Scientist: The binder covers a patch of strands, loops and helix edges on a putative pre-16S rRNA nuclease from Betaproteobacteria, where exposed hydrophobic side chains lie among polar and charged ones.

The target sequence is MLKPMALITPITAMAFDYGTRRVGVAVGNSVTKAGEPLKTIAAPNSDTLFKDIEQLLAEWQPNQLVVGHPTHPDGAPHEMTAKAIRFGNQLHGRFQLPVAWVDERYTSAVLEGDAQMRDNLDAHSATLILEQYFSELDTNLNTKAAD

The starting minibinder, 70 residues long, is PPTVAELFQMAKKEALTMTDDEIRELMRMLRDQLKKDITDIERRQIHQVLRMLEEVLKINARHRAIYGPQ

Co-folded model of the target and the binder:
């Protein structure tokens, strides 16, 4: 009968704008499709970073993680692409939550606009990643719902 | 009595399968929690799920207009 649109549980997603010195974090859900910036993690090492992430996961309990992977505007691989993929694999391995990747072309444009405003902009960039994920999810659901 | 954490998880897990009356009751319980001395994190959680539940009610109303009750 009808299986299609019954996402029985909303997708509650947490998105990450990965950088080597800072990681922006946002949270949102598939019903509102809106992202809320949570924080920018200024972590000097991997253990500190993942400890901070674990606390956010306990507080917000998302069922989906989203990682932006940077690309140049023409689609060429960015030097950070491999590191972002590795970060997403570490999230999956450590926390056993599904990880989706999103092309960061829109967030790259935001970061290029102001090199001096990095502290809170990383969390804002994570909201853009998350909202792009929901936009792509809607496209996939509409295609599937045609069944 | 349910805690904020329990209400937050109930909303996140069950919102799309609840009846409108159940949703309205959950929203009332969440709003009652806002009257209490709760943390900033709890307040943000409640507001996030209240916005989600309001949107579910709109989705359910549109669905009834297209397909009839249920």
């Amino acid at each position: 009968m009808l299986k299609p649109m019954a996402l029985i549980t909303p997708i509650t997603a947490m998105a990450f704008d990965y950088g080597t010195r800072r990681v922006g974090v946002a949270v949102g859900n598939s019903v509102t499709k809106a992202g809320e910036p949570l924080k920018t993690i200024a972590a000097p090492n991997s253990d500190t970073l993942f400890k901070d992430i674990e606390q956010l996961l306990a507080e917000w309990q998302p069922n989906q993680l989203v990682v932006g992977h940077p690309t140049h505007p023409d689609g060429a691989p960015h030097e950070m692409t491999a590191k972002a993929i590795r970060f997403g694999n570490q999230l999956h391995g450590r926390f056993q939550l599904p990880v989706a990747w999103v092309d960061e072309r829109y967030t790259s444009a935001v970061l290029e606009g102001d090199a001096q405003m990095r502290d809170n902009l990383d969390a804002h960039s994570a909201t853009l990643i998350l909202e792009q994920y929901f936009s792509e999810l809607d496209t996939n659901l509409n295609t599937k719902a045609a069944d | 009595p349910p805690t904020v954490a329990e209400l937050f998880q109930m909303a996140k897990k069950e919102a799309l399968t609840m009846t409108d009356d159940e949703i309205r009751e959950l929203m009332r319980m969440l709003r009652d929690q806002l009257k209490k001395d709760i943390t900033d994190i709890e307040r943000r959680q409640i507001h996030q799920v209240l916005r989600m539940l309001e949107e579910v009610l709109k989705i359910n109303a549109r669905h009834r207009a297209i397909y009839g009750p249920q």

What is the evidence when we compare replacements?

Colleague: Structures and outcomes alike are computed, not measured, with each effect resting on how a structure predictor scores the interface. Every round is compared with the parent, the best design so far.

Scientist: Binder Phe8, in helix 1, rests against target Trp60. What does Phe8Tyr do?

Colleague: Predicted affinity increases, and this becomes the parent. Tyrosine keeps the ring contact and adds a hydrogen bond to the Trp60 backbone, so its hydroxyl probably supplies the gain.

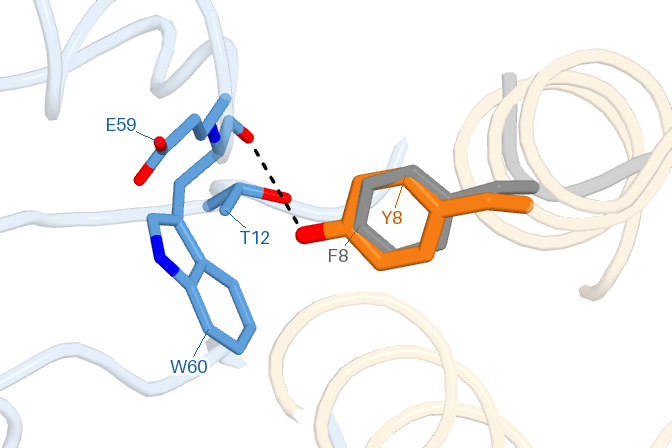
Phe8Tyr beside target Thr12, Glu59 and Trp60, with the old side chain gray, the new one orange and target residues blue. Here and below, any dashes link polar atoms that lie close in one sampled model; the discussion ignores those that don't recur across predictions.

Scientist: Leu16, also in helix 1, touches target Ile8, Pro10 and Val31, and its backbone hydrogen-bonds to target Lys3. How does Leu16Phe fare?

Colleague: It is predicted to bind far more weakly. The binder cannot be placed reliably, so the new contacts are unknown. A rigid ring may be too bulky for these loops.

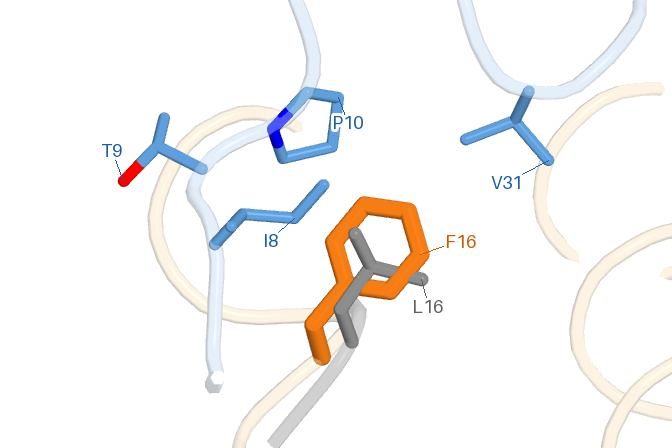
Leu16Phe overlaid on the parent's pose, near target Ile8, Pro10 and Val31.

Scientist: In helix 3, binder Arg44 forms a salt bridge with target Glu36, hydrogen-bonds to the backbone of Pro37 and Leu38, and lies against Leu38 and Trp60. What about Arg44Gln?

Colleague: Predicted affinity decreases sharply, and no dependable arrangement emerges. Glutamine is shorter and neutral, which suggests that this parent relies on arginine's reach or charge.

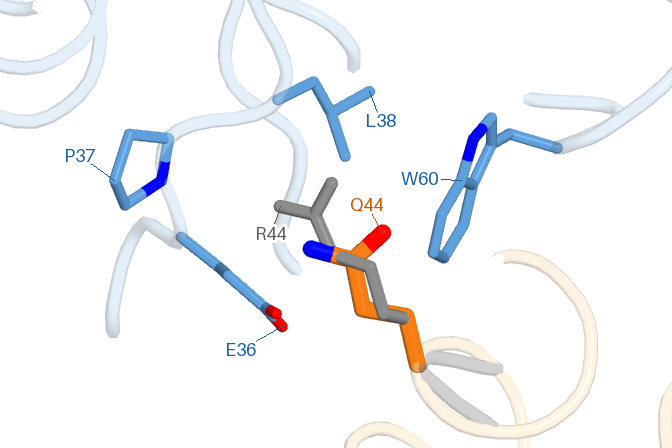
Arg44Gln overlaid on the parent's pose, near target Glu36, Pro37, Leu38 and Trp60.

Scientist: Thr17, in helix 1, has no consistent target contact in this parent. And Thr17Phe?

Colleague: It is far inferior by the score. The ring reaches target Ile8, but that added contact does not explain the loss.

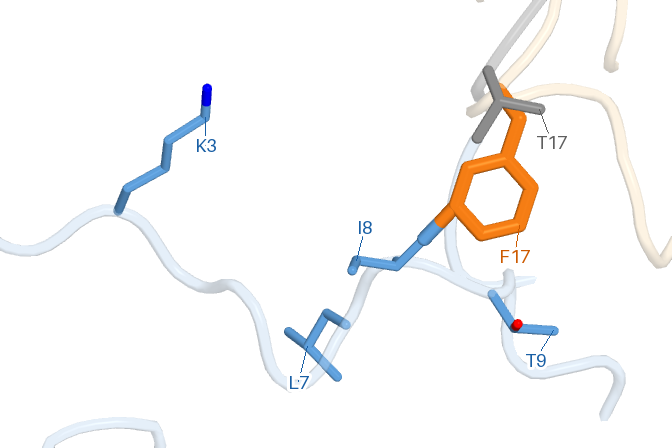
Thr17Phe with target Lys3, Leu7, Ile8 and Thr9.

Scientist: Tyr67, near the end of helix 3, also lacks a regular partner. What follows from Tyr67His?

Colleague: Predicted affinity is much lower, and the binder's placement becomes uncertain. The interface contacts offer no reason.

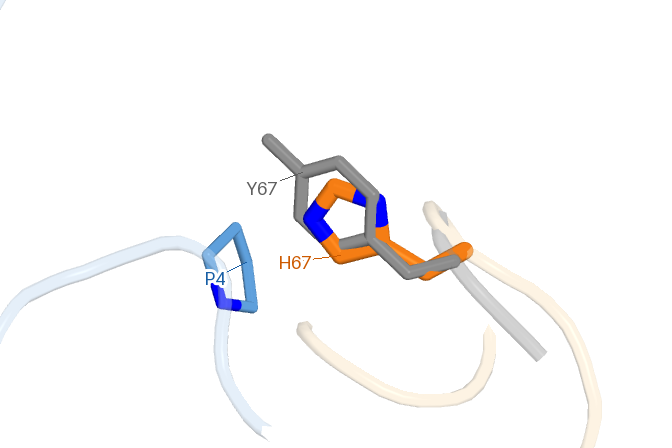
Tyr67His overlaid on the parent's pose, with target Pro4.

Scientist: Binder Glu55, in helix 3, leans on target Val31. Does Glu55Gln matter?

Colleague: It is computed to be strongly unfavorable, leaving no trustworthy pose. Glutamine has nearly the same shape, so the negative charge may matter, although the parent shows no salt bridge from here to the target.

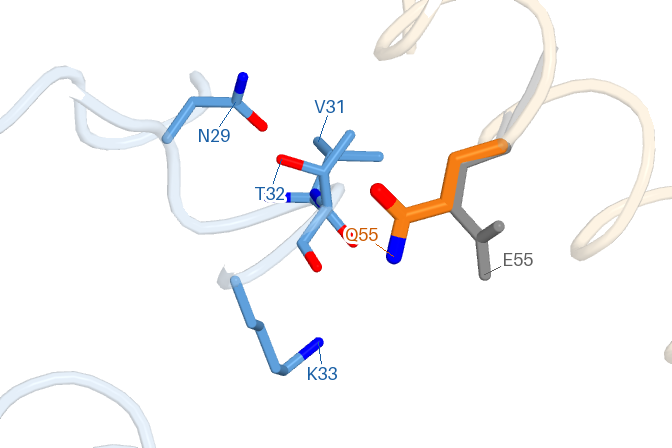
Glu55Gln overlaid on the parent's pose, near target Asn29, Val31, Thr32 and Lys33.

Scientist: And Glu55Arg, reversing the charge at that same Val31 contact?

Colleague: This too is predicted to bind much more weakly, with its position unresolved. Both replacements remove the carboxylate, consistent with a role for the acid.

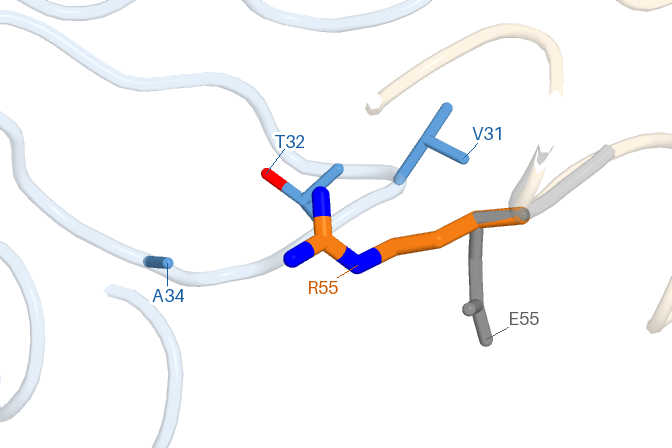
Glu55Arg overlaid on the parent's pose, near target Val31, Thr32 and Ala34.

Scientist: Binder Arg51, a turn earlier, forms a salt bridge with target Glu36. What happens with Arg51Leu?

Colleague: Predicted affinity is about the same, so arginine stays. Leucine loses the bridge and only grazes target Thr32. Perhaps that ion pair gains little over what its charges get from water.

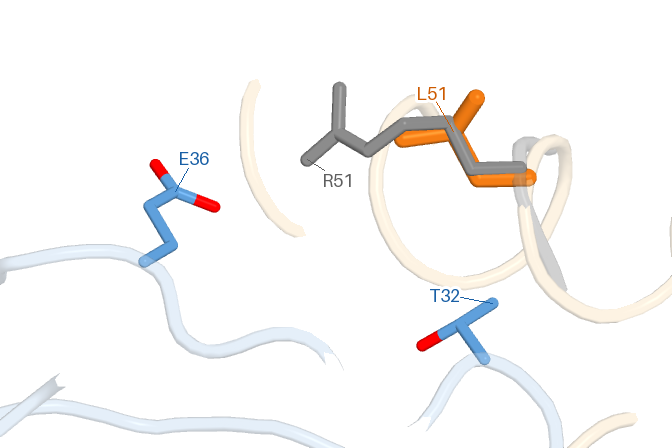
Arg51Leu with target Thr32 and Glu36.

Scientist: Back at binder Tyr67, with no lasting target contact, what does Tyr67Glu give?

Colleague: It is level by the score and is not kept. Glutamate finds no steady partner either, so the aromatic ring appears dispensable and the histidine result remains unexplained.

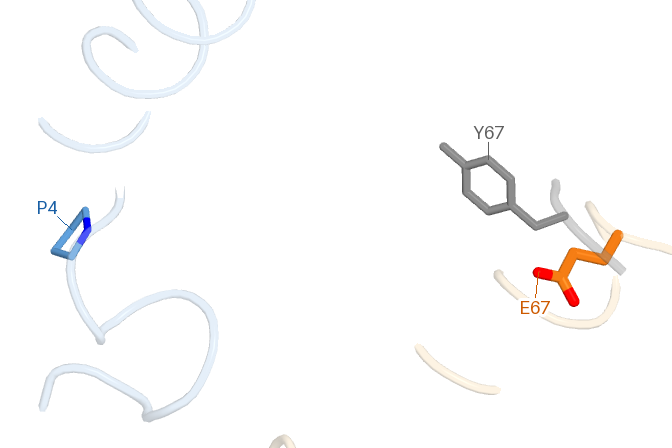
Tyr67Glu with target Pro4.

Scientist: Ile59, in helix 3, just brushes target Val31. How about Ile59Tyr?

Colleague: Predicted affinity decreases. Tyrosine meets target Lys3, while binder Arg44 loses its packing against target Leu38. The larger ring may shift the binder at a cost elsewhere.

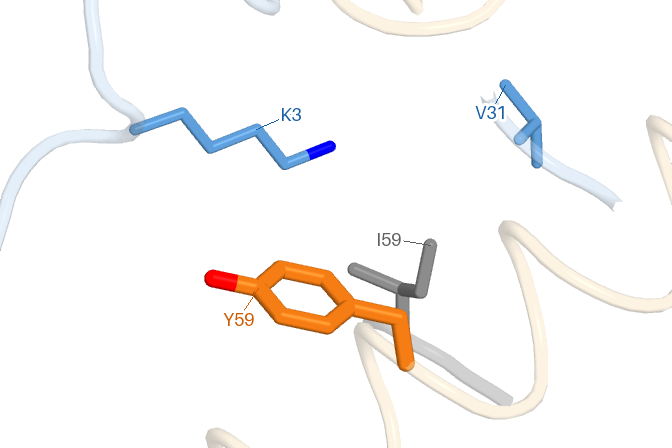
Ile59Tyr with target Lys3 and Val31.

Scientist: Binder Lys12, in helix 1, touches target Thr12 and hydrogen-bonds to the backbone of target Trp60 and Gln61. What does Lys12Ile do?

Colleague: It is predicted to bind far more tightly, making Phe8Tyr+Lys12Ile the parent. Isoleucine gives up those contacts and sits against Gln61. Partly burying a flexible, charged lysine may have cost more than its hydrogen bonds repaid.

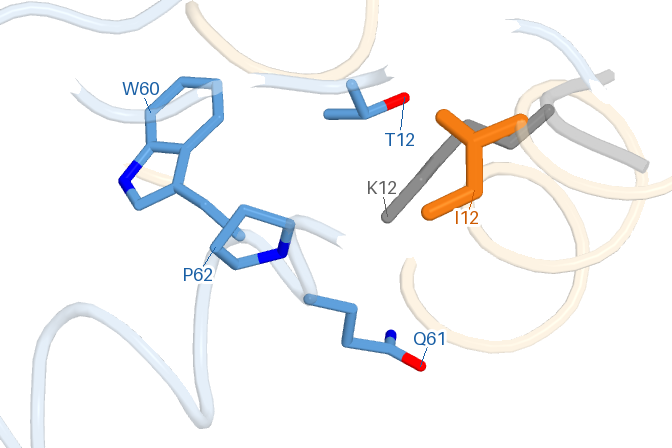
Lys12Ile with target Thr12, Trp60, Gln61 and Pro62.

Scientist: Gln48, in helix 3, lies against target Trp60. And Gln48Phe?

Colleague: Predicted affinity is higher, and the replacement joins the parent. The ring keeps Trp60 and also reaches target Thr12, Val27, Gly28 and Asn29. It probably fills space between the tryptophan and the strands that glutamine left open.

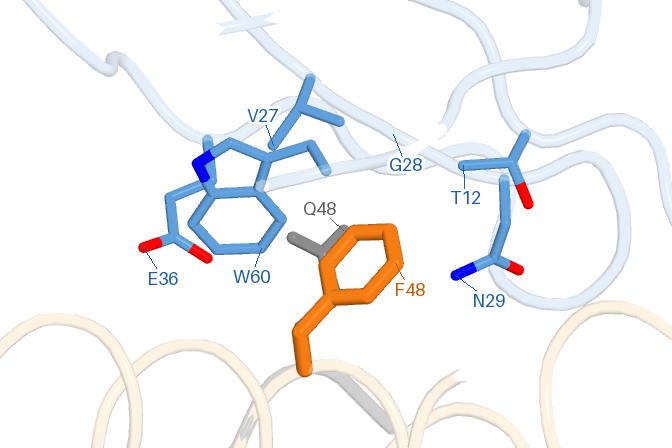
Gln48Phe with target Thr12, Val27, Gly28, Asn29 and Trp60.

Scientist: Binder Ile59 now skims target Met5 and Val31. What comes of Ile59Val?

Colleague: Predicted affinity hardly moves, and the parent stands. Valine has no persistent contact, suggesting that those glancing touches contribute little.

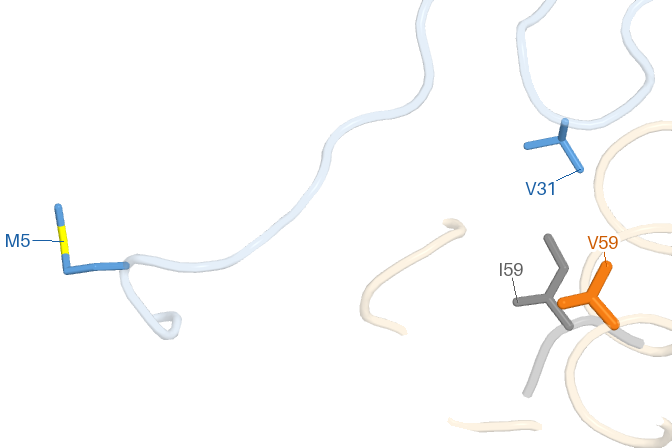
Ile59Val with target Met5 and Val31.

Scientist: Binder Tyr67 still has no stable hold on the target. What about Tyr67Met?

Colleague: It is computed to be roughly neutral and is not adopted. Methionine also stays unengaged, as expected for a position outside the interface.

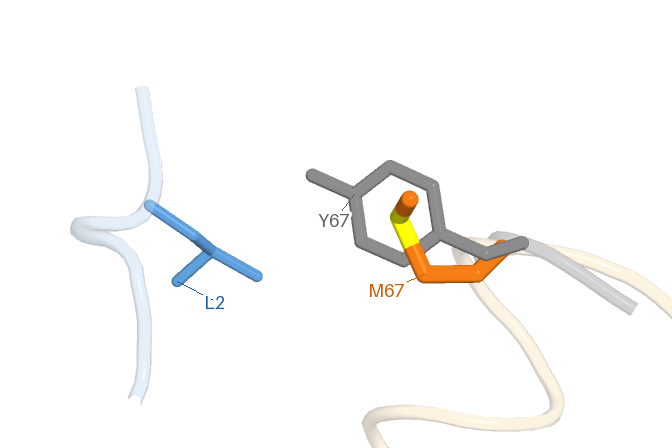
Tyr67Met with target Leu2.

Scientist: Lys13, in helix 1, lightly touches target Thr9 and Pro10. How does Lys13Arg compare?

Colleague: The two are comparable by the score, so lysine remains. Arginine keeps those faint contacts and adds one with target Gln61, probably too marginal to count.

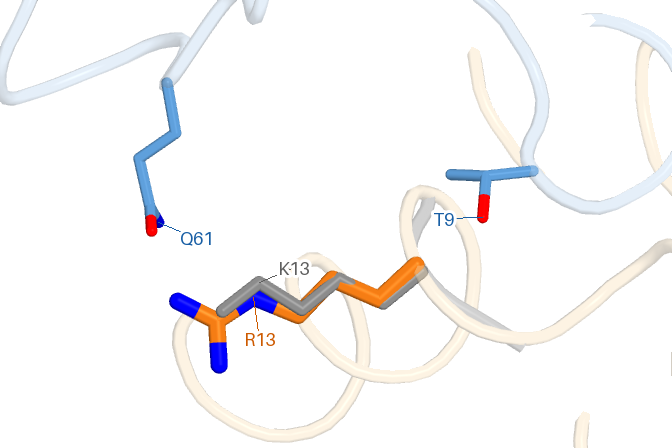
Lys13Arg with target Thr9 and Gln61.

Scientist: Met52, in helix 3, nestles against target Pro10, Asn29 and Val31. What is the effect of Met52Ser?

Colleague: Predicted affinity is lower. Serine scarcely reaches target Asn29, Val31 and Thr32, and is likely too small and polar to cover this patch.

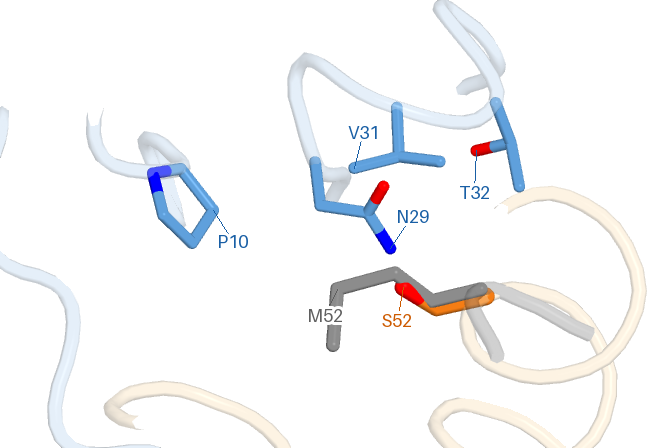
Met52Ser with target Pro10, Asn29, Val31 and Thr32.

Scientist: Ile41, early in helix 3, contacts target Glu59. And Ile41Leu?

Colleague: It is predicted to bind about as tightly, and isoleucine stays. Leucine touches target Trp60 as well as Glu59, but these similar side chains seem to serve equally.

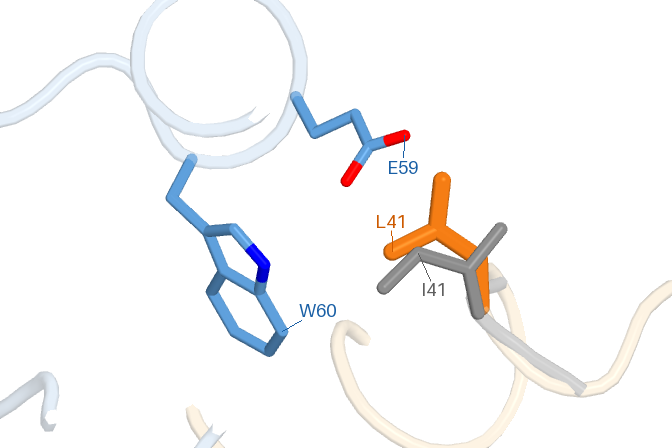
Ile41Leu with target Glu59 and Trp60.

Scientist: Returning to binder Met52, against target Pro10, Asn29 and Val31, what does Met52Leu do?

Colleague: Predicted affinity is essentially unchanged, so methionine is retained. Leucine loses Pro10 but holds Asn29 and Val31. Set beside serine, this suggests that the position needs hydrophobic bulk.

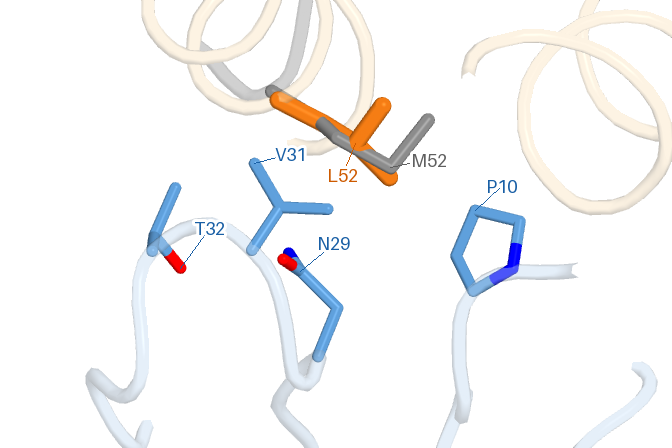
Met52Leu with target Pro10, Asn29, Val31 and Thr32.

Scientist: In this parent, binder Arg44 pairs with target Glu36, hydrogen-bonds to the Pro37 backbone and touches Trp60. What about Arg44Ser?

Colleague: It is about even by the score and is not carried forward. Serine keeps only the Trp60 contact, so arginine's polar interactions appear dispensable here. Binder Ile12 and Phe48 may have made the interface more tolerant since the glutamine round, or serine may simply fit better than glutamine. Both parent and replacement differ, so the cause stays open.

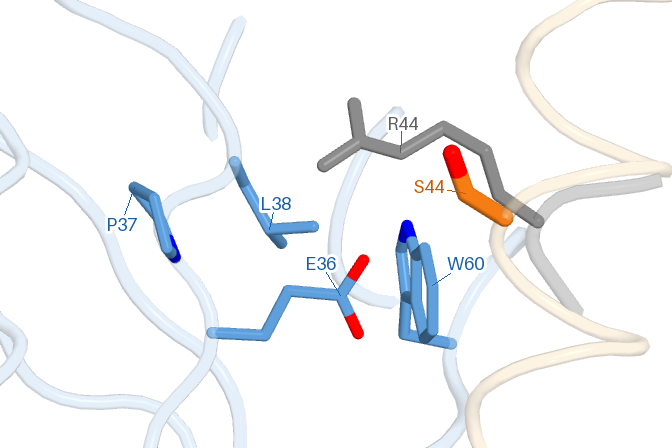
Arg44Ser with target Glu36, Pro37, Leu38 and Trp60.

Scientist: Which design is best overall?

Colleague: It is Phe8Tyr+Lys12Ile+Gln48Phe, with a confidently modelled interface and a predicted affinity far higher than at the start.

Its sequence is PPTVAELYQMAIKEALTMTDDEIRELMRMLRDQLKKDITDIERRQIHFVLRMLEEVLKINARHRAIYGPQ

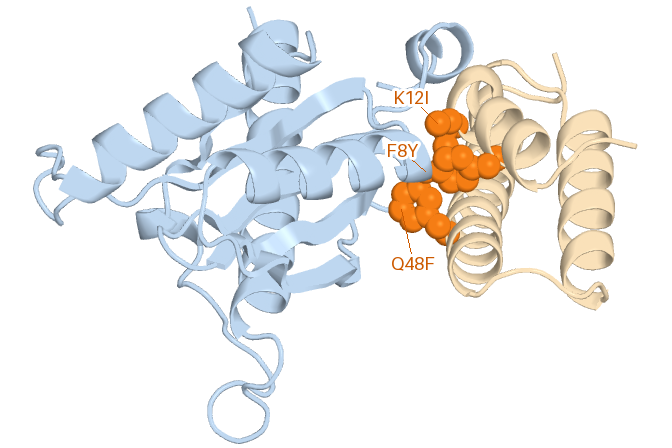
The whole final complex, with the target pale blue, the binder pale orange and the side chains of Phe8Tyr+Lys12Ile+Gln48Phe as orange spheres.

Scientist: So what does this target want from a binder?

Colleague: The predictions favor close packing around target Trp60. On the binder, that means tyrosine at 8 to touch it and hydrogen-bond to its backbone, a nonpolar isoleucine at 12 against target Gln61, and an aromatic ring at 48 reaching across to the strands. Over the target's loops around Pro10 and Val31, they favor leucine at binder position 16, methionine or leucine at 52, and glutamate at 55. The binder's arginines at 44 and 51 pair with target Glu36, though each salt bridge can be lost in at least one setting at little predicted cost.

The predictions argue against the larger aromatic rings tried at binder positions 16, 17 and 59, a small polar residue at 52, and removal of the acid at 55. Glutamine at 44 and histidine at 67 also warrant caution, although other replacements there are tolerated. An added contact alone is no assurance of higher predicted affinity.